Student: The target is the regulatory protein RecX from Muribaculaceae.

Target sequence: MARHRSAARHIRQAALRHSHTDLMNRRTTSPRQALERLRDLCGRSEHCTAEIARKLYTWGIGSSDSDKIIRLLKRDRYIDDRRFTSAFVRDKFIFNHWGRLKIRAALAAKRIDRDMADSIIDEEISPEAYENSLIALLRTRSRAINADPADYDSLTRLIRFALSRGYESAAAIRAVKSPRLWDDDGDSPL

Starting binder: MTIIDSLEDLAEVAGDMIEVILPPSKKMSPKKRAKILSELLEKFIYFLKRLKKAVKEEIEDNE

The two are predicted to dock like this:
Amino acid sequence: MARHRSAARHIRQAALRHSHTDLMNRRTTSPRQALERLRDLCGRSEHCTAEIARKLYTWGIGSSDSDKIIRLLKRDRYIDDRRFTSAFVRDKFIFNHWGRLKIRAALAAKRIDRDMADSIIDEEISPEAYENSLIALLRTRSRAINADPADYDSLTRLIRFALSRGYESAAAIRAVKSPRLWDDDGDSPL
Amino acid sequence: MTIIDSLEDLAEVAGDMIEVILPPSKKMSPKKRAKILSELLEKFIYFLKRLKKAVKEEIEDNE
């Protein structure tokens, strides 16, 4: 009995403080204002559903209103998780030289459907482009650490670096064994 | 797109630049090293501008 009464008092006290805070937050952003701000935001750049949901939560929008706003934004194509994912995959592959595992992990953290993410990665990144990106990444690192193809420590450091950028172990091992990594300026004598 | 995403990208490029600056490669000429640093610096500037845009968006969203 006493524990329940004490807990009830603490719960009521917390509820009163949260109620006052909620009133102040409502004065700053209404669901209608949130929708208008999000339309402007999404017109400027790509956003995924999870990013928009987080903004709505931060602005104090209740879950029911947030669901309605998200449905409207999707209906009117202000957000589209497939479109977002295609742009994200291209950006991280082209500018960051990320491998599939790192891209997939980042998309999972953004709550993108795994099967959709995998499909888009396969669409956007050809096997040839993937190998070329890994070789380019490793060439830059190899020069920076003065890597020697005969030195076990050099190969291990390059493999670990490729793994840290999200490339699969098999791809990393193939790349450090590839003549393309160690050939200067791309010319191969015959 | 988020501030955290932009900071992660920037930190990744900064790490790459540190690898070029720290322990000198005996086989790397000063000109070759400067070329690599210049390329990485362009990437750093690109990601820094994206961070600035992400911060600006956050400020505008809260006005």

Tutor: Every structure and outcome here is a model's prediction of the interface, not a laboratory measurement.

Student: What does tyrosine in place of the binder's Leu40 do?

Tutor: It is predicted to stabilize the complex and becomes the working design. Leu40, in helix 2, has no steady partner, whereas tyrosine rests against target Thr140, probably thanks to its longer reach. Binder Val20 also meets target Ala144.

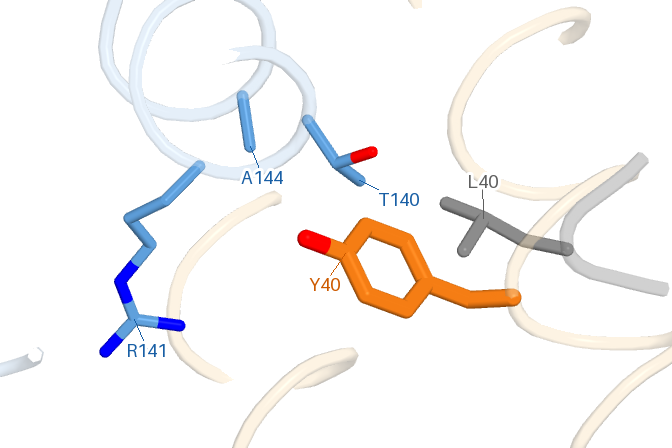
Tyrosine (orange) replaces Leu40 (gray) near target Thr140, Arg141 and Ala144 (blue). These views use one predicted model apiece and draw its polar contacts as dashes; only those that persist from model to model count as bonds in the text.

Student: And threonine in place of Asp9, with phenylalanine in place of Tyr46?

Tutor: The pair is predicted to be neutral and is not kept. In helix 1, Thr9 retains the hydrogen bond to target Asn96 but loses the salt bridge to Lys92. In helix 2, either ring lies against target Phe95, suggesting the hydroxyl is dispensable.

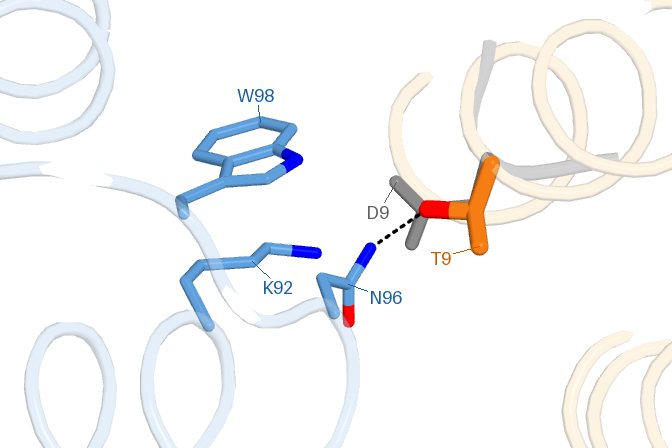
Threonine replaces Asp9 near target Lys92, Asn96 and Trp98.

Student: What about alanine in place of Val20 and phenylalanine in place of Tyr40?

Tutor: That scores far below the working design, with no reliable binding mode. Both mutations trim side chains touching the target, at Ala144 and Thr140 respectively, so either could be responsible.

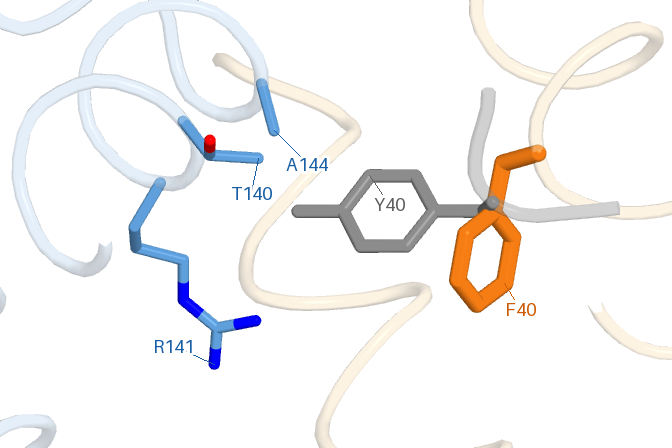
Phenylalanine replaces Tyr40, overlaid on the earlier pose, near target Thr140, Arg141 and Ala144.

Student: Tryptophan in place of Phe47?

Tutor: It is predicted to destabilize the complex severely. Phe47, in helix 2, sits against target Phe95 and Asn96. Tryptophan also reaches Asp91 and Lys92 and hydrogen-bonds to Asn96. These gains don't explain the result, though the larger ring may strain the fit.

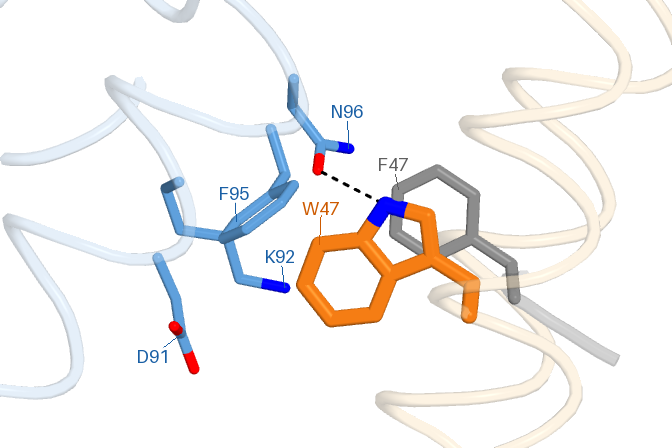
Tryptophan replaces Phe47 near target Asp91, Lys92, Phe95 and Asn96.

Student: Glutamate in place of Ile36?

Tutor: It underperforms in silico. This helix 2 position still touches target Arg143 and Ala144, and adds a salt bridge to Arg143. Perhaps that cannot repay the cost of replacing nonpolar packing with a partly buried charge.

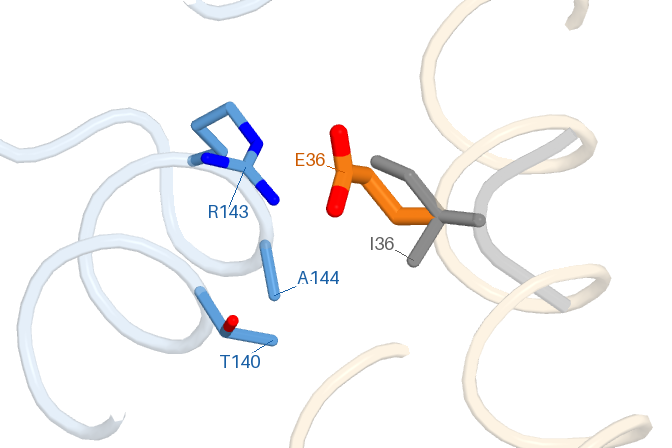
Glutamate replaces Ile36 near target Thr140, Arg143 and Ala144.

Student: How about glutamate in place of Ala11 and alanine in place of Glu12?

Tutor: They are predicted to be strongly deleterious, leaving the binder's placement uncertain. In helix 1, Ala11 has no stable contact, but Glu12 hydrogen-bonds to target Trp98 and forms salt bridges with Lys102 and Arg165. Losing that network is the likelier cause, though Glu11 may contribute.

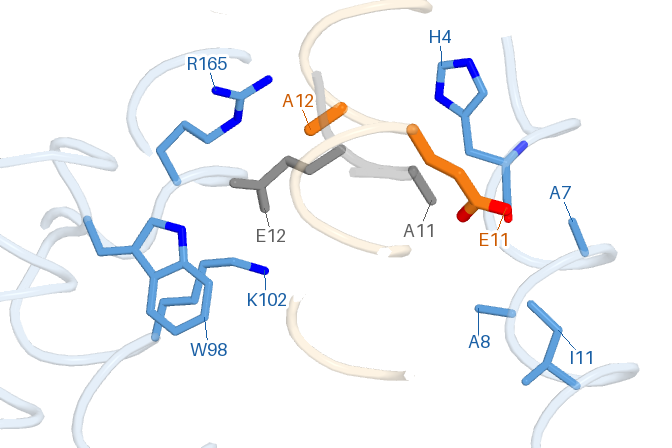
Alanine replaces Glu12 and glutamate replaces Ala11, with target residues including Trp98, Lys102 and Arg165.

Student: Glutamate in place of Lys35, with valine in place of Asp61?

Tutor: This is expected to enhance affinity, and both join the working design. Position 35 stays clear of the target. Near the end of helix 2, Val61 trades salt bridges with target Arg44 and Lys55 for packing against Arg37, Leu41 and Trp59, while binder Asn62 gains a hydrogen bond to that tryptophan. The patch plausibly suits a nonpolar group, but neither mutation is tested alone.

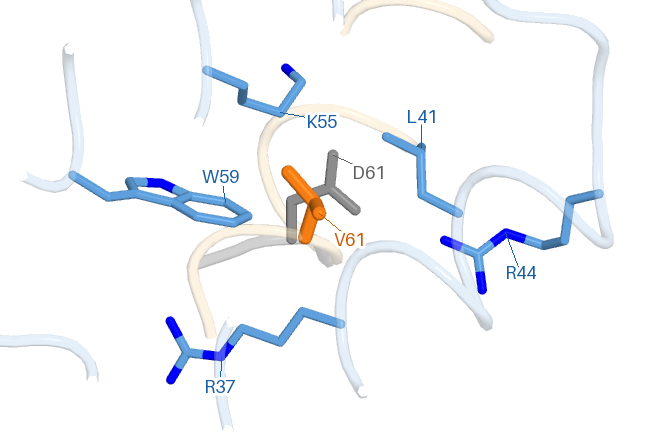
Valine replaces Asp61 near target Arg37, Leu41, Arg44, Lys55 and Trp59.

Student: Glutamate in place of Asp16 and alanine in place of Glu58?

Tutor: The variant scores far below the working design. Asp16, in helix 1, pairs with target Arg141 and Arg165; the longer glutamate keeps only Arg165, and binder Glu19 pairs with Arg141 instead. Ala58, in helix 2, loses the salt bridge to target Lys55. Either loss could matter.

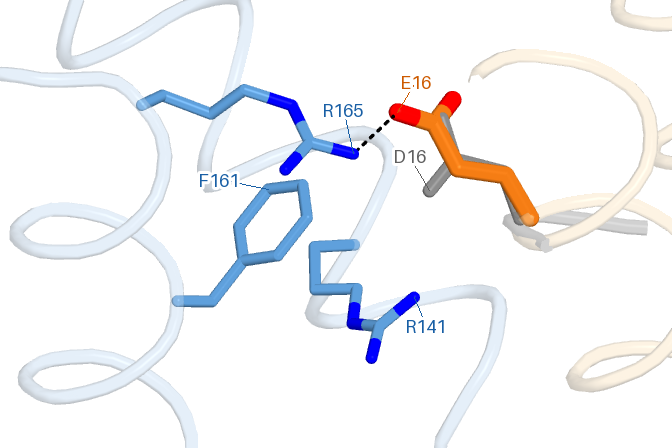
Glutamate replaces Asp16 near target Arg141, Phe161 and Arg165.

Student: Valine in place of Met28 and methionine in place of Tyr46?

Tutor: The pair outperforms the working design in silico and is carried forward. Position 28, in the loop between the helices, still touches target Asn146, and position 46 still meets Phe95. Binder Lys43 gains a hydrogen bond to target Phe95's backbone, while binder Val20 leaves target Ala144. Flexible methionine may fit more comfortably, but the contacts don't settle which mutation helps.

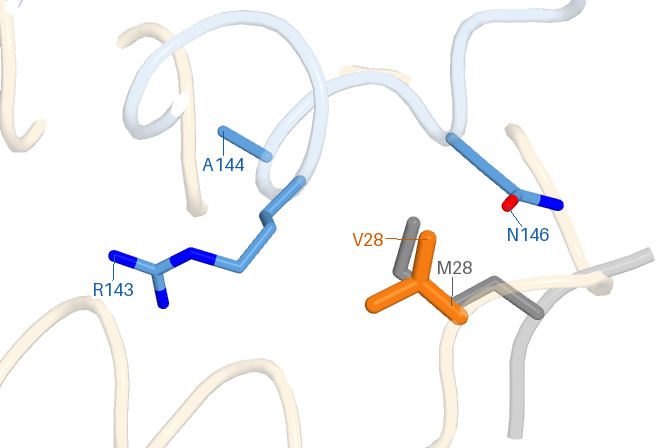
Valine replaces Met28 near target Arg143, Ala144 and Asn146.

Student: Tryptophan in place of Asp16 and tyrosine in place of Ile36?

Tutor: They are expected to reduce affinity sharply. Trp16 gives up the salt bridges to target Arg141 and Arg165 and touches Leu190 instead. Tyr36 keeps target Arg143 but loses Ala144, and binder Glu12 loses packing too. Both sites may be poorly suited to bulky rings.

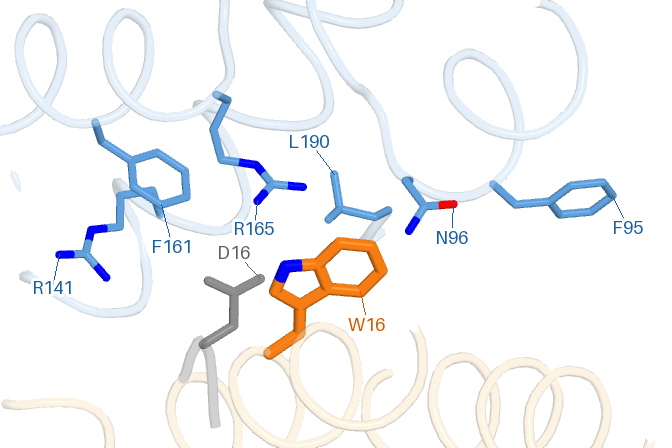
Tryptophan replaces Asp16, with target residues including Arg141, Arg165 and Leu190.

Student: Aspartate in place of Leu7 and tyrosine in place of Asp16?

Tutor: That is predicted to be highly deleterious, and no dependable pose emerges. Tyrosine removes the charge facing target Arg141 and Arg165. Leu7, in helix 1, has no lasting target contact, but aspartate there might disturb the binder's own fold.

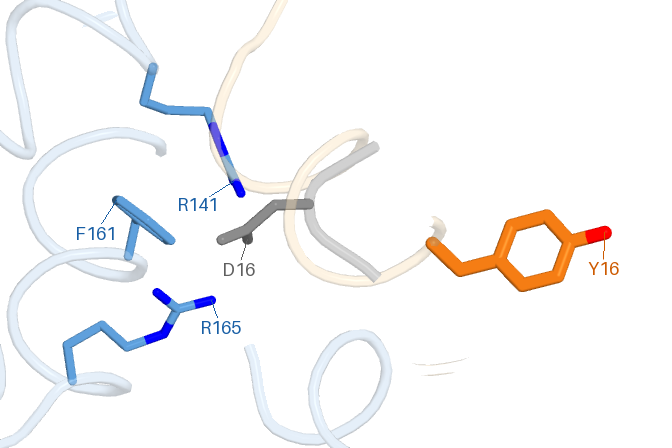
Tyrosine replaces Asp16, overlaid on the earlier pose, near target Arg141, Phe161 and Arg165.

Student: Methionine in place of Glu12, with arginine in place of Lys43?

Tutor: This scores below the working design. Met12 lies against target Trp98, Lys102 and Arg165 without glutamate's hydrogen bond or salt bridges. In helix 2, Arg43 preserves the bond to target Phe95's backbone, so the missing charge at 12 is the likelier cause.

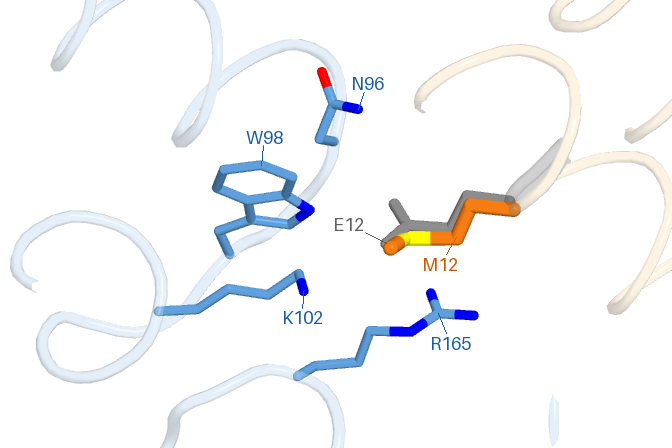
Methionine replaces Glu12 near target Asn96, Trp98, Lys102 and Arg165.

Student: Glutamate in place of Lys27?

Tutor: It is predicted to be neutral, so lysine stays. With either charge, this loop position only grazes target Asn146.

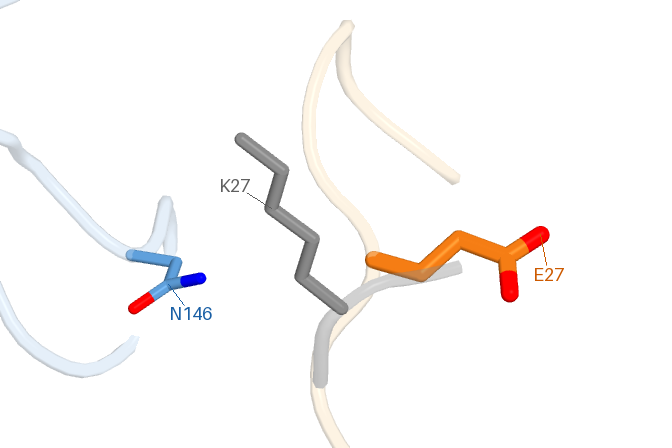
Glutamate replaces Lys27 near target Asn146.

Student: And glutamine in place of Lys27?

Tutor: It scores about level with the working design and is not adopted. Glutamine also just brushes target Asn146, suggesting that charge matters little here.

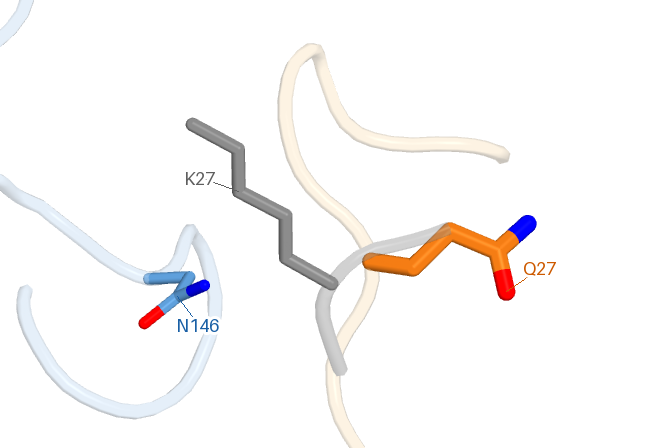
Glutamine replaces Lys27 near target Asn146.

Student: Glutamine in place of Glu12 and tyrosine in place of Phe47?

Tutor: The pair is predicted to destabilize the complex. Gln12 hydrogen-bonds to target Trp98 and the Asn96 backbone but loses the salt bridges to Lys102 and Arg165. Tyr47 exchanges packing on target Phe95 for hydrogen bonds to its backbone and Asn96. The new bonds apparently don't compensate, though the blame cannot be divided.

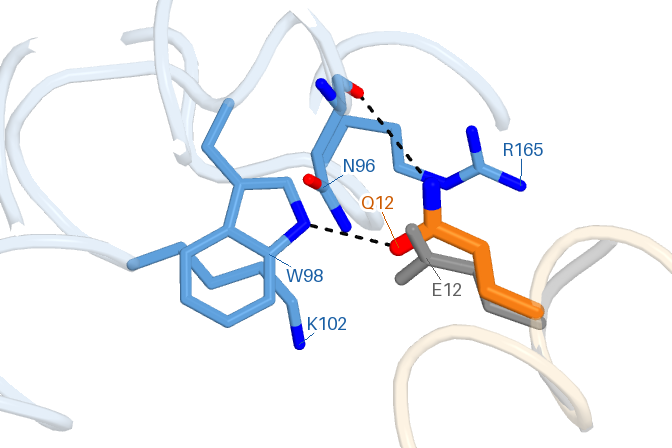
Glutamine replaces Glu12 near target Asn96, Trp98, Lys102 and Arg165.

Student: Which design is best overall?

Tutor: The one from round nine, carrying Val28, Glu35, Tyr40, Met46 and Val61. It scores far above the start, with a confidently predicted interface.

Final binder: MTIIDSLEDLAEVAGDMIEVILPPSKKVSPKKRAEILSEYLEKFIMFLKRLKKAVKEEIEVNE

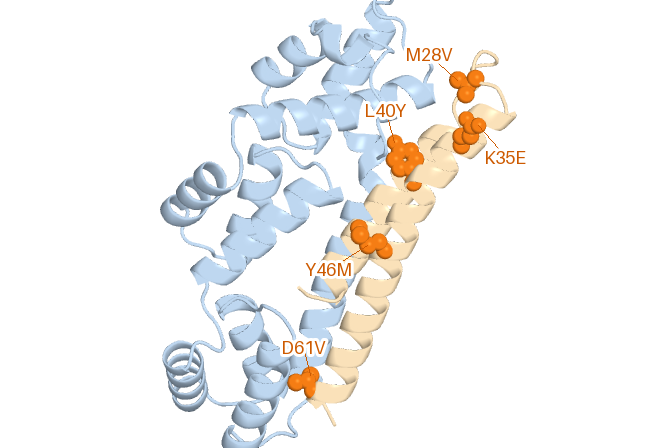
The final complex, with the target pale blue, the binder pale orange and mutated side chains as orange spheres.

Student: So what does this target want from a binder?

Tutor: The predictions favor acids on helix 1: Glu12 facing target Trp98, Lys102 and Arg165, and Asp16 between target Arg141 and Arg165. Every variant replacing either scores lower, although each carries another mutation.

On helix 2, they favor well-sized packing groups: Ile36 against target Arg143 and Ala144, Tyr40 against Thr140, Met46 and Phe47 against Phe95, and Val61 against Leu41 and Trp59. Binder Glu58 may be worth keeping for its salt bridge to target Lys55, while loop position 27 appears tolerant.

They argue against removing the charges at 12 and 16, putting glutamate at 36 or enlarging the ring at 47. Extra contacts alone do not ensure a better predicted complex.